# Shaping a nanobody against a MarR family regulator

The starting design is a nanobody that rests its CDR loops and part of its framework against a DNA-binding transcriptional regulator of the MarR family. All structures and binding effects here are inferred by computation, not observed in experiments.

Target sequence: MGKEAGGRMGIVTALVRSSFLVNAVYTESGRTYGLTPQQGQLLCVLMPQPYGMGELGATLGLAKSSLTGLVDRTARRGLVRRRVDPVDRRVVRVELTERGAALAQRFHAETCRQLERLPEELAEPDRAALAVLLGRLVHANEVPDVFMEPGEFGELGEAGSVGDTNDGSPVPAAARAPRPPRLARTAPATRTSATGRRPTGGR

Starting nanobody: QLQLVESGGGLVQAGGSMRLSCAASGSVSNYLVGWHRQAPGKQRELVAAINYRGTKYDDSVKGRFTISRDNTKNTVYLQMNSLKVEDTAVYYCARLDRSLSGRTIYWGQGTQVTVSS

Computed backbone of the complex, before any changes:
């Protein structure tokens, strides 16, 4: 009856506790590489491309001052840097350094390894169904692209399929409305006040 | 706005080699960038792509084509060896950009590759 007791959990409680589970993996993966959870998330968001400070703050759910502090601390480790955007010089972008990109890949790979173990007690059909349902939930709620799957070439391939123009005009692949403004509220690592986080006291 | 300019296309004999270049007005580092081609009467198809982790190739070009980039020159390359008549197409360079409002793909104008038997 233990399995049925766990399977009778409501969706709200399941989502909240799943957030704790994922955050615990980020904390442990970060410890291995000397990264705070927020630094780990910053590096992962920057893996597929640089971002401007405003968009980066919205994606991470951080106020400007908190983001500035995070970027400064991460830059002092030689992992990220600020650059003026070569196309629009009014925009300052944050990008991974070569050292930062290498560390980000290792952190991401370790995080993937640990996350893959979480559903190991589920049969393969259940794991597949869970991924489908979570993917639908994430897409319906317009969660930003904060954690890239390995080998994510499909978006470029999709743009080259039916619906692309032959005149060279940009065609947004899977364009989406703006992200939820508080992604960090669903997966914060460092924003809690008290003993808070599981297994630590953080948000 | 990002500009992508392809060059290096032209006429080549079957079995020959050709290198395409894509000069970008902005960074290509870490971005998902790639080459597509469109033969007459066919849909545009992905040929090769490169991102922060590695490369991907269409099965029809594996072992013959190599994508690479020079981040200091903001340039993406497609080395094409052992060319076949079936490789005849307009080749397009592309870069995927992500933003809060969605995703945008920037395309170049294309360069014609013609492989004669």
């Amino acid at each position: 009856m233990g399995k049925e007791a766990g399977g009778r959990m409501g969706i709200v409680t399941a989502l909240v506790r799943s957030s704790f589970l994922v955050n615990a993996v980020y904390t442990e993966s970060g410890r291995t590489y000397g990264l705070t959870p927020q630094q780990g998330q910053l590096l992962c968001v920057l893996m597929p491309q640089p971002y401007g400070m405003g968009e980066l703050g919205a994606t991470l759910g951080l106020a400007k001052s908190s983001l500035t502090g995070l970027v400064d601390r991460t830059a002092r480790r030689g992992l990220v840097r600020r650059r003026v955007d070569p196309v629009d010089r009014r925009v300052v972008r944050v990008e991974l350094t070569e050292r930062g990109a290498a560390l980000a890949q290792r952190f991401h790979a370790e995080t993937c390894r640990q996350l893959e173990r979480l559903p190991e007690e589920l049969a393969e059909p259940d794991r597949a169904a869970l991924a489908v349902l979570l993917g639908r939930l994430v897409h319906a709620n317009e969660v930003p692209d904060v954690f890239m799957e390995p080998g994510e070439f499909g978006e470029l391939g999709e743009a080259g399929s039916v619906g692309d123009t032959n005149d060279g005009s940009p065609v947004p692949a899977a364009a989406r409305a703006p992200r939820p403004p508080r992604l960090a509220r669903t997966a914060p690592a460092t924003r809690t006040s008290a003993t808070g986080r599981r297994p630590t006291g953080g948000r | 706005q990002l500009q992508l300019v392809e060059s290096g296309g032209g006429l080549v004999q079957a079995g020959g080699s050709m290198r395409l270049s894509c000069a970008a007005s902005g960074s290509v580092s870490n971005y998902l960038v790639g080459w597509h081609r469109q033969a007459p009467g066919k849909q545009r198809e992905l040929v090769a792509a490169i991102n922060y982790r590695g490369t991907k190739y269409d099965d029809s070009v594996k072992g013959r084509f190599t994508i690479s980039r020079d981040n200091t020159k903001n340039t993406v390359y497609l080395q094409m060896n052992s060319l076949k008549v079936e490789d005849t197409a307009v080749y397009y360079c592309a870069r995927l950009d992500r933003s809060l409002s969605g995703r945008t793909i920037y395309w170049g104008q294309g360069t014609q590759v013609t492989v004669s038997s």

Numbering runs sequentially along each chain, without an antibody scheme. Binder Tyr31 lies against target Gln49 and Pro50, while binder Leu32 and its neighbours gather around the target's hydrophobic Phe153 and Leu156. In CDR3, Arg98 and Arg103 form salt bridges with target Asp145 and Glu155. Each candidate makes substitutions in the baseline, the best binder so far, and is compared with it.

## CDR3 and the acidic residues

Q: What does Arg103Lys do in CDR3?

A: Predicted binding is about unchanged, and the baseline stays. Lysine keeps the salt bridge to target Glu155 but loses the one to Asp145, so that second bridge seems dispensable.

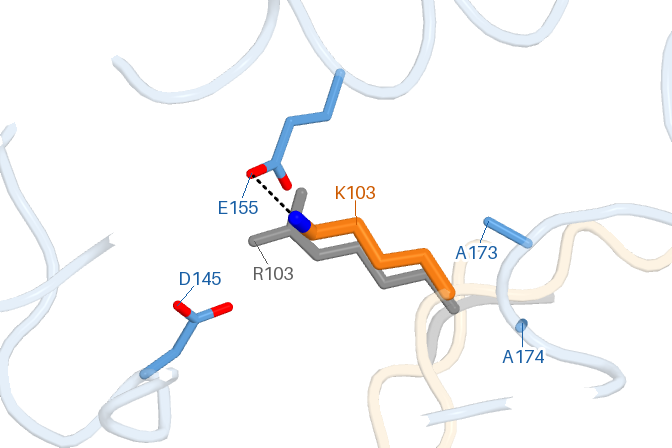
Arg103Lys, with the old side chain gray, the new one orange, and target residues including Asp145 and Glu155 blue. Each close-up shows one of several predicted models, with close polar atoms joined by dashes; a bond that most other predictions lack is treated as absent in the text.

Q: What about Ser99Thr with Ser101Gly in the same loop?

A: The modelled interaction holds steady, and neither is kept. Either side chain at 99 only grazes target Glu55, and position 101 has no lasting contact before or after.

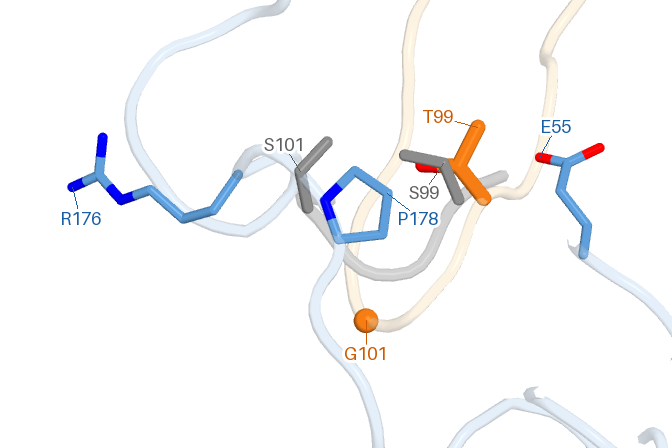
Ser99Thr and Ser101Gly near target Glu55, Arg176 and Pro178, with the old binder overlaid on the new pose.

## CDR1 and its neighbouring loops

Q: How does Asn30Leu in CDR1 fare?

A: Expected affinity is much the same, so asparagine stays. It brushes target residues 46–49 and Leu96, whereas leucine settles against Pro50 and Glu95. The pose shifts, and gains and losses elsewhere may cancel.

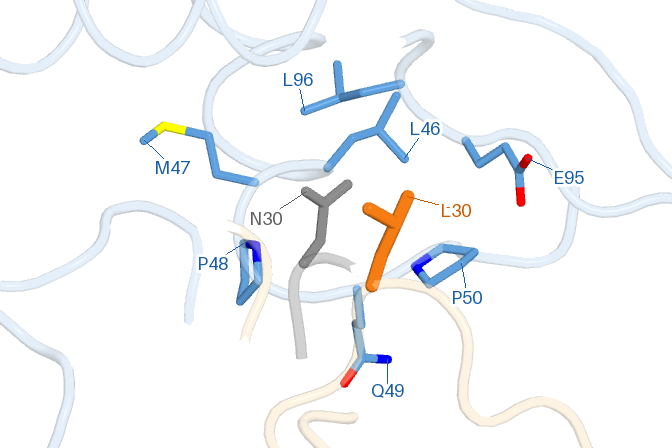
Asn30Leu beside target Gln49, Pro50, Glu95 and Leu96.

Q: What follows from Tyr31Ala with Gly34Ala, both in CDR1?

A: Predicted binding is reduced, and the pair is dropped. Alanine removes the ring lying on target Gln49 and Pro50, while position 34 gains a methyl group near target Leu156. Either could be costly, but no reliable pose emerges to show how.

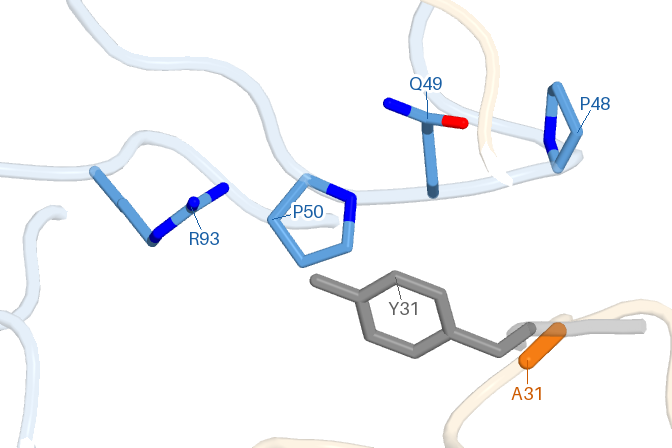
Tyr31Ala with target Pro48, Gln49, Pro50 and Arg93.

Q: How do Asn30Tyr in CDR1 and Leu100Asn in CDR3 combine?

A: The modelled interaction gets far weaker, so the baseline stands. Binder Leu100 normally touches target Glu55 and hydrogen-bonds to it through its own backbone. Bulk at 30 or polarity at 100 might disturb the fit, but the new pose is uncertain.

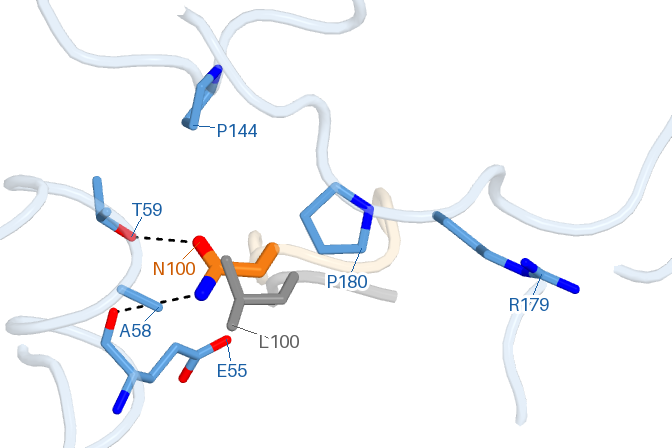
Leu100Asn near target Glu55, Ala58 and Thr59.

Q: What happens with Asn51Arg and Lys56Tyr in CDR2?

A: The pair is expected to reduce affinity and is set aside. Both original residues lean on target Phe153. Bulkier replacements may crowd that ring, although the candidate cannot be placed with confidence.

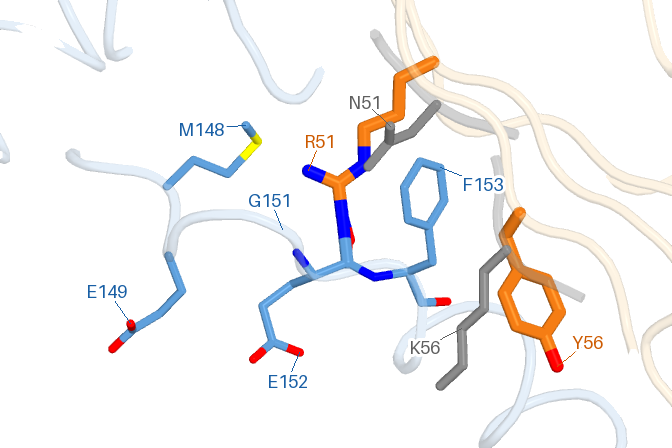
Asn51Arg and Lys56Tyr around target Met148, Glu152 and Phe153.

Q: What do Asp97Tyr and Leu100Val do in CDR3?

A: Predicted binding stays about level, and neither is kept. Asp97 only brushes target Gln49, whereas tyrosine rests on Gln49 and Glu55 and hydrogen-bonds to Glu55 and Arg93. Meanwhile the pose shifts, and the shorter Val100 loses leucine's close contact and backbone hydrogen bond with target Glu55. The gain and the loss may offset each other.

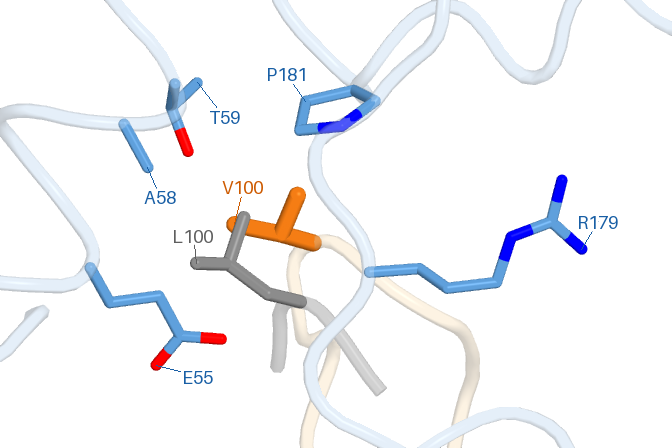
Leu100Val near target Glu55, Ala58 and Thr59.

Q: And Asn30Leu together with Lys56Ala?

A: Predicted binding is reduced, with no dependable pose, and neither is adopted. Since Asn30Leu alone is neutral, suspicion falls on Lys56Ala, which removes the long side chain lying against target Phe153.

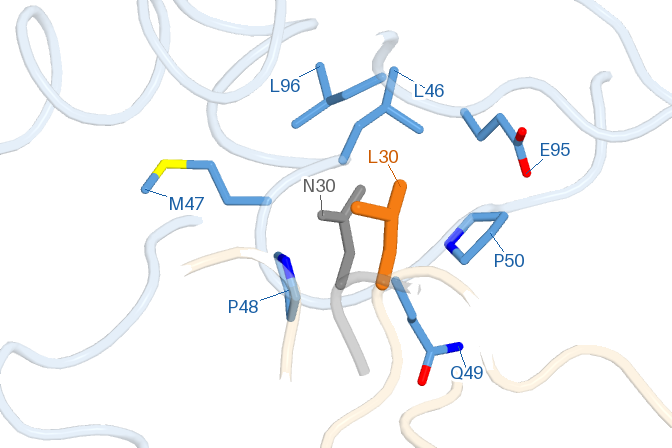
Asn30Leu among target Met47, Gln49, Pro50 and Glu95.

Q: What comes of Ser29Phe in CDR1 with Arg53Phe in CDR2?

A: Predicted binding is improved, and this candidate becomes the baseline. Ser29 only skims target Pro50, but Phe29 reaches Thr97 and Glu98. Position 53 exchanges target Pro150 for Met47, Gln105, His108 and Met148. Methionines are good partners for an aromatic ring, so added burial is a plausible cause, though neither substitution is tested alone.

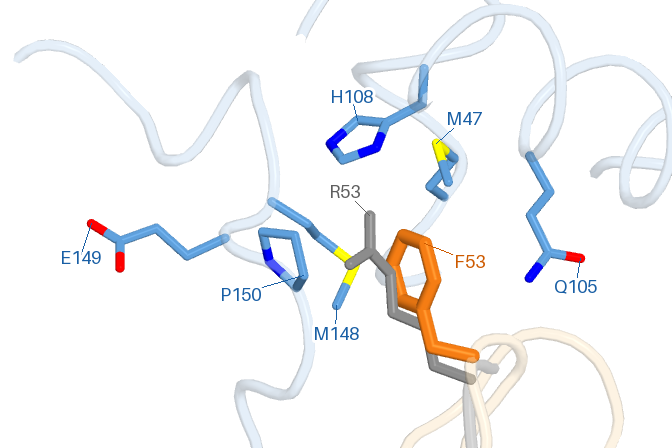
Arg53Phe with target Met47, Gln105, His108, Met148 and Pro150.

## Position 103 and target Glu155

Q: On this baseline, what does Arg103His do?

A: It leaves expected affinity about level and is not retained. Histidine replaces the salt bridges to target Asp145 and Glu155 with a hydrogen bond to Glu155, suggesting that a polar contact can suffice.

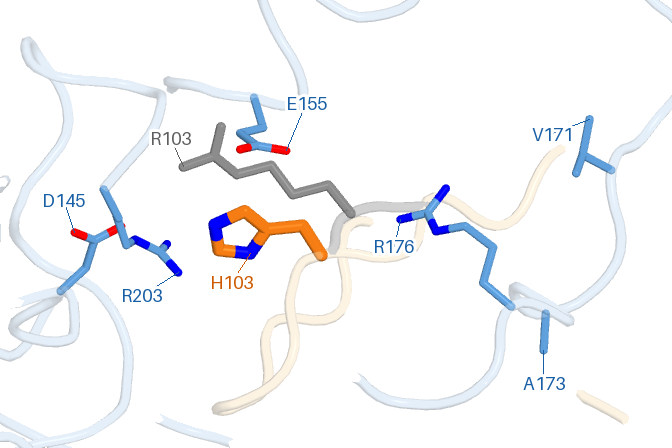
Arg103His near target Asp145 and Glu155.

Q: How about Leu32Ile in CDR1 with Arg103Lys?

A: Predicted binding is essentially unchanged, as is the baseline. Isoleucine touches target Phe153 and Leu156 just as leucine does, and lysine still pairs with Glu155, so the chemistry is largely preserved.

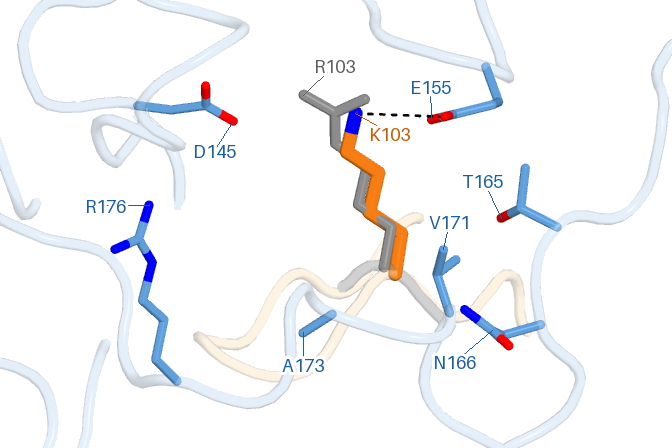
Arg103Lys with target Asp145, Glu155 and Asn166.

Q: And Ser99Thr with Arg103Lys?

A: The modelled interaction is about as strong as before, and neither carries forward. Position 99 loses its faint touch on target Glu55, while lysine again holds Glu155 without Asp145.

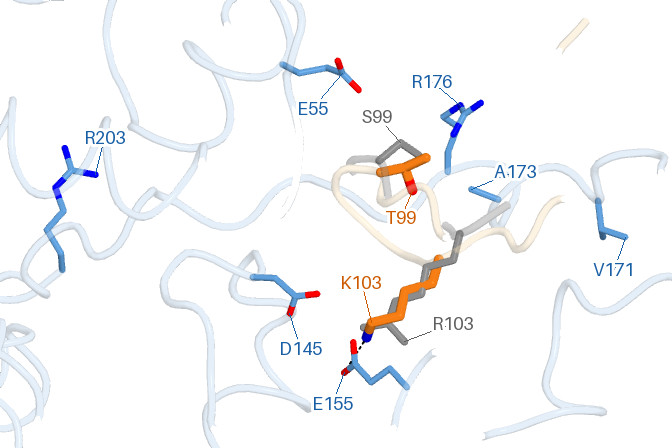
Ser99Thr and Arg103Lys with target Glu55, Asp145 and Glu155.

## CDR1 between target Pro50 and Leu96

Q: What is the effect of Asn30Phe?

A: It is expected to reduce affinity, so Asn30 remains. In this baseline, asparagine touches target Pro50 and Leu96 and hydrogen-bonds to the latter's backbone. Phenylalanine keeps the packing and adds Glu95 but cannot form that bond. Leucine is tolerated on the earlier baseline, so perhaps ring size matters, or the bond counts only in the present setting.

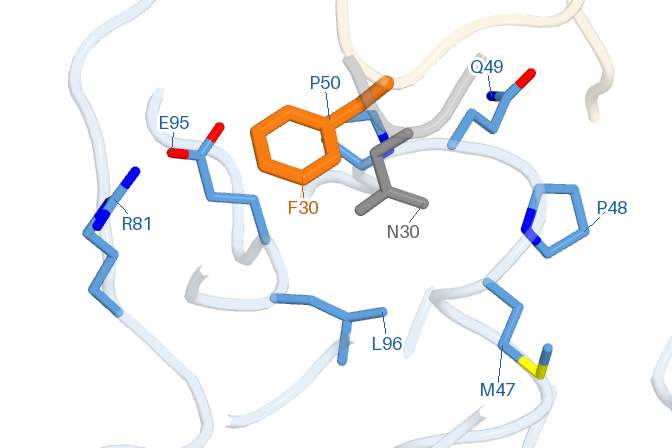
Asn30Phe beside target Pro50, Glu95 and Leu96.

Q: Where do Tyr31Ile and Arg103Lys lead?

A: Predicted binding is greatly reduced, and the candidate, which lacks a trustworthy pose, is discarded. Because Lys103 is tolerated elsewhere, the likely cause is Tyr31Ile. A branched side chain may replace the flat ring poorly against target Gln49 and Pro50.

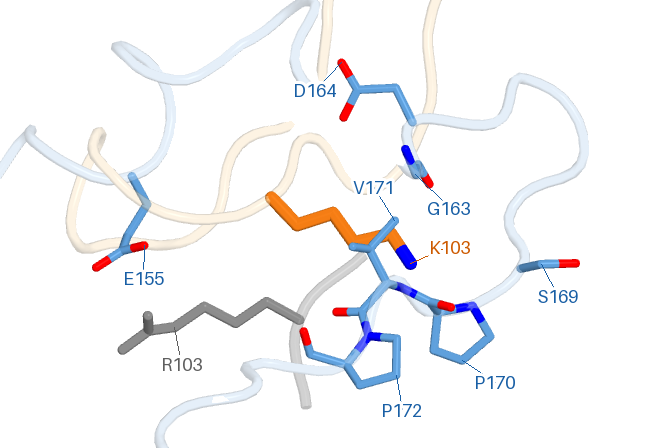
Arg103Lys near target Glu155, Asp164 and Pro170, with the variant overlaid on the earlier design's pose.

Q: What does Phe29Tyr change?

A: The modelled interaction gets stronger, and Tyr29 joins the baseline. The ring moves from target Thr97 and Glu98 to Glu95, and the residue hydrogen-bonds to the backbone of target Leu96. The added hydroxyl probably helps anchor the loop.

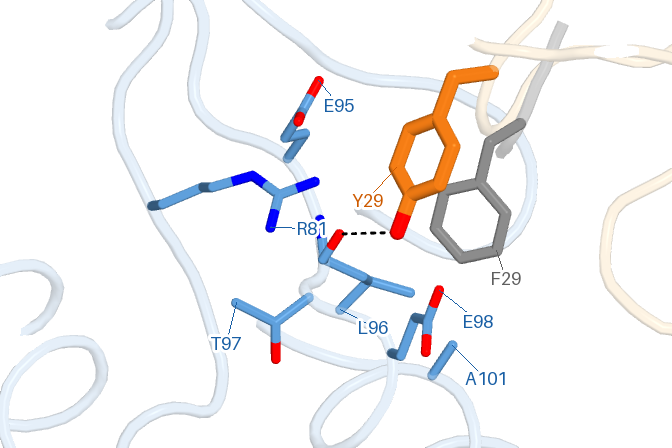
Phe29Tyr with target Glu95, Leu96, Thr97 and Glu98.

## Side chains across the CDR loops

Q: What results from Leu32Ala in CDR1 with Tyr52Ala in CDR2?

A: Together they are expected to enhance affinity, and both enter the baseline. Ala32 keeps target Phe153 but releases Leu156, and Ala52 only grazes target Ala101, where tyrosine rests fully. The pose shifts, bringing binder Asn30 against target Glu95 and Leu96 and letting binder Asn51 hydrogen-bond to the backbone of target Pro150. Smaller side chains may let their neighbours seat better, though the individual effects are unknown.

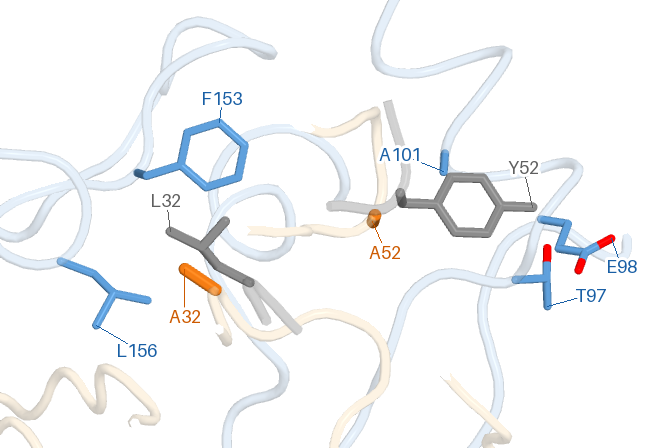
Leu32Ala and Tyr52Ala with target Ala101, Phe153 and Leu156.

Q: How does Ser101Met in CDR3 fare?

A: The modelled interaction gets much weaker, and serine stays. Neither residue steadily touches the target, so direct contacts do not explain this. The pose shifts, and binder Asn30 and Asn51 lose hydrogen bonds to the backbones of target Leu46 and Pro150 respectively, suggesting an indirect effect.

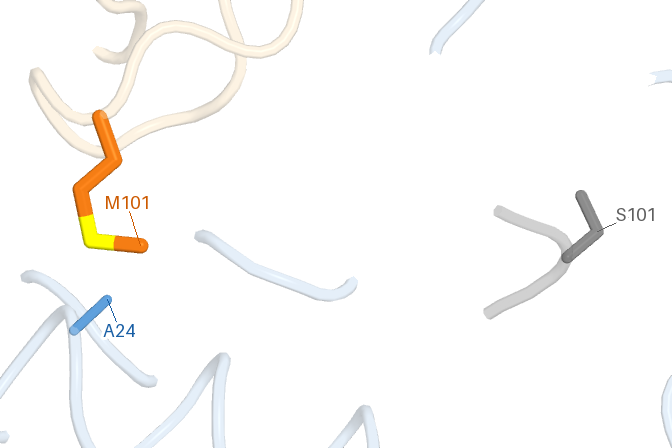
Ser101Met with target Ala24, the old binder overlaid on the new pose.

## The whole interface

The best design carries Ser29Tyr, Leu32Ala, Tyr52Ala and Arg53Phe, and its predicted binding is greatly improved over the start, with a confidently modelled interface.

Final nanobody: QLQLVESGGGLVQAGGSMRLSCAASGSVYNYAVGWHRQAPGKQRELVAAINAFGTKYDDSVKGRFTISRDNTKNTVYLQMNSLKVEDTAVYYCARLDRSLSGRTIYWGQGTQVTVSS

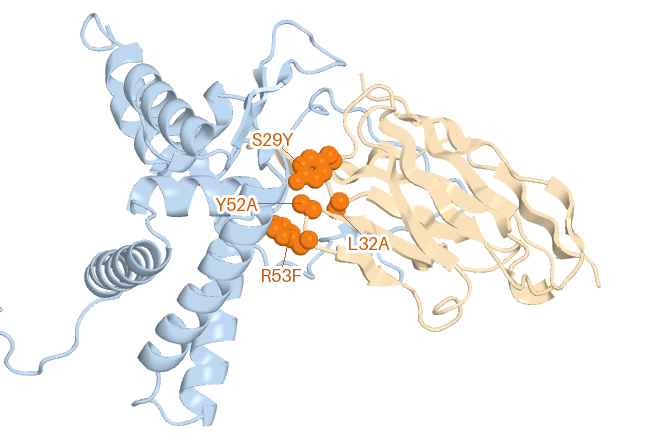
The final complex, with the target pale blue, the binder pale orange and side chains that differ from the start as orange spheres.

The predictions favor a CDR1 that combines rings with hydrogen bonds: Tyr29 and Asn30 bond to the backbone of target Leu96, and Tyr31 covers target Gln49 and Pro50. In CDR2 they favor aromatic Phe53 against target Met47 and Met148, with Asn51 and Lys56 flanking target Phe153. Small residues at binder positions 32 and 52 are favored as a pair. Framework His36 holds target Leu156, and binder Arg98 pairs with target Asp145, though neither is varied. Position 103 accepts arginine, lysine or histidine, each reaching target Glu155.

The same predictions argue against losing the ring at 31, adding one at 30, or placing methionine at 101. Less directly, they also discourage shortening Lys56 or enlarging positions 51 and 56 together.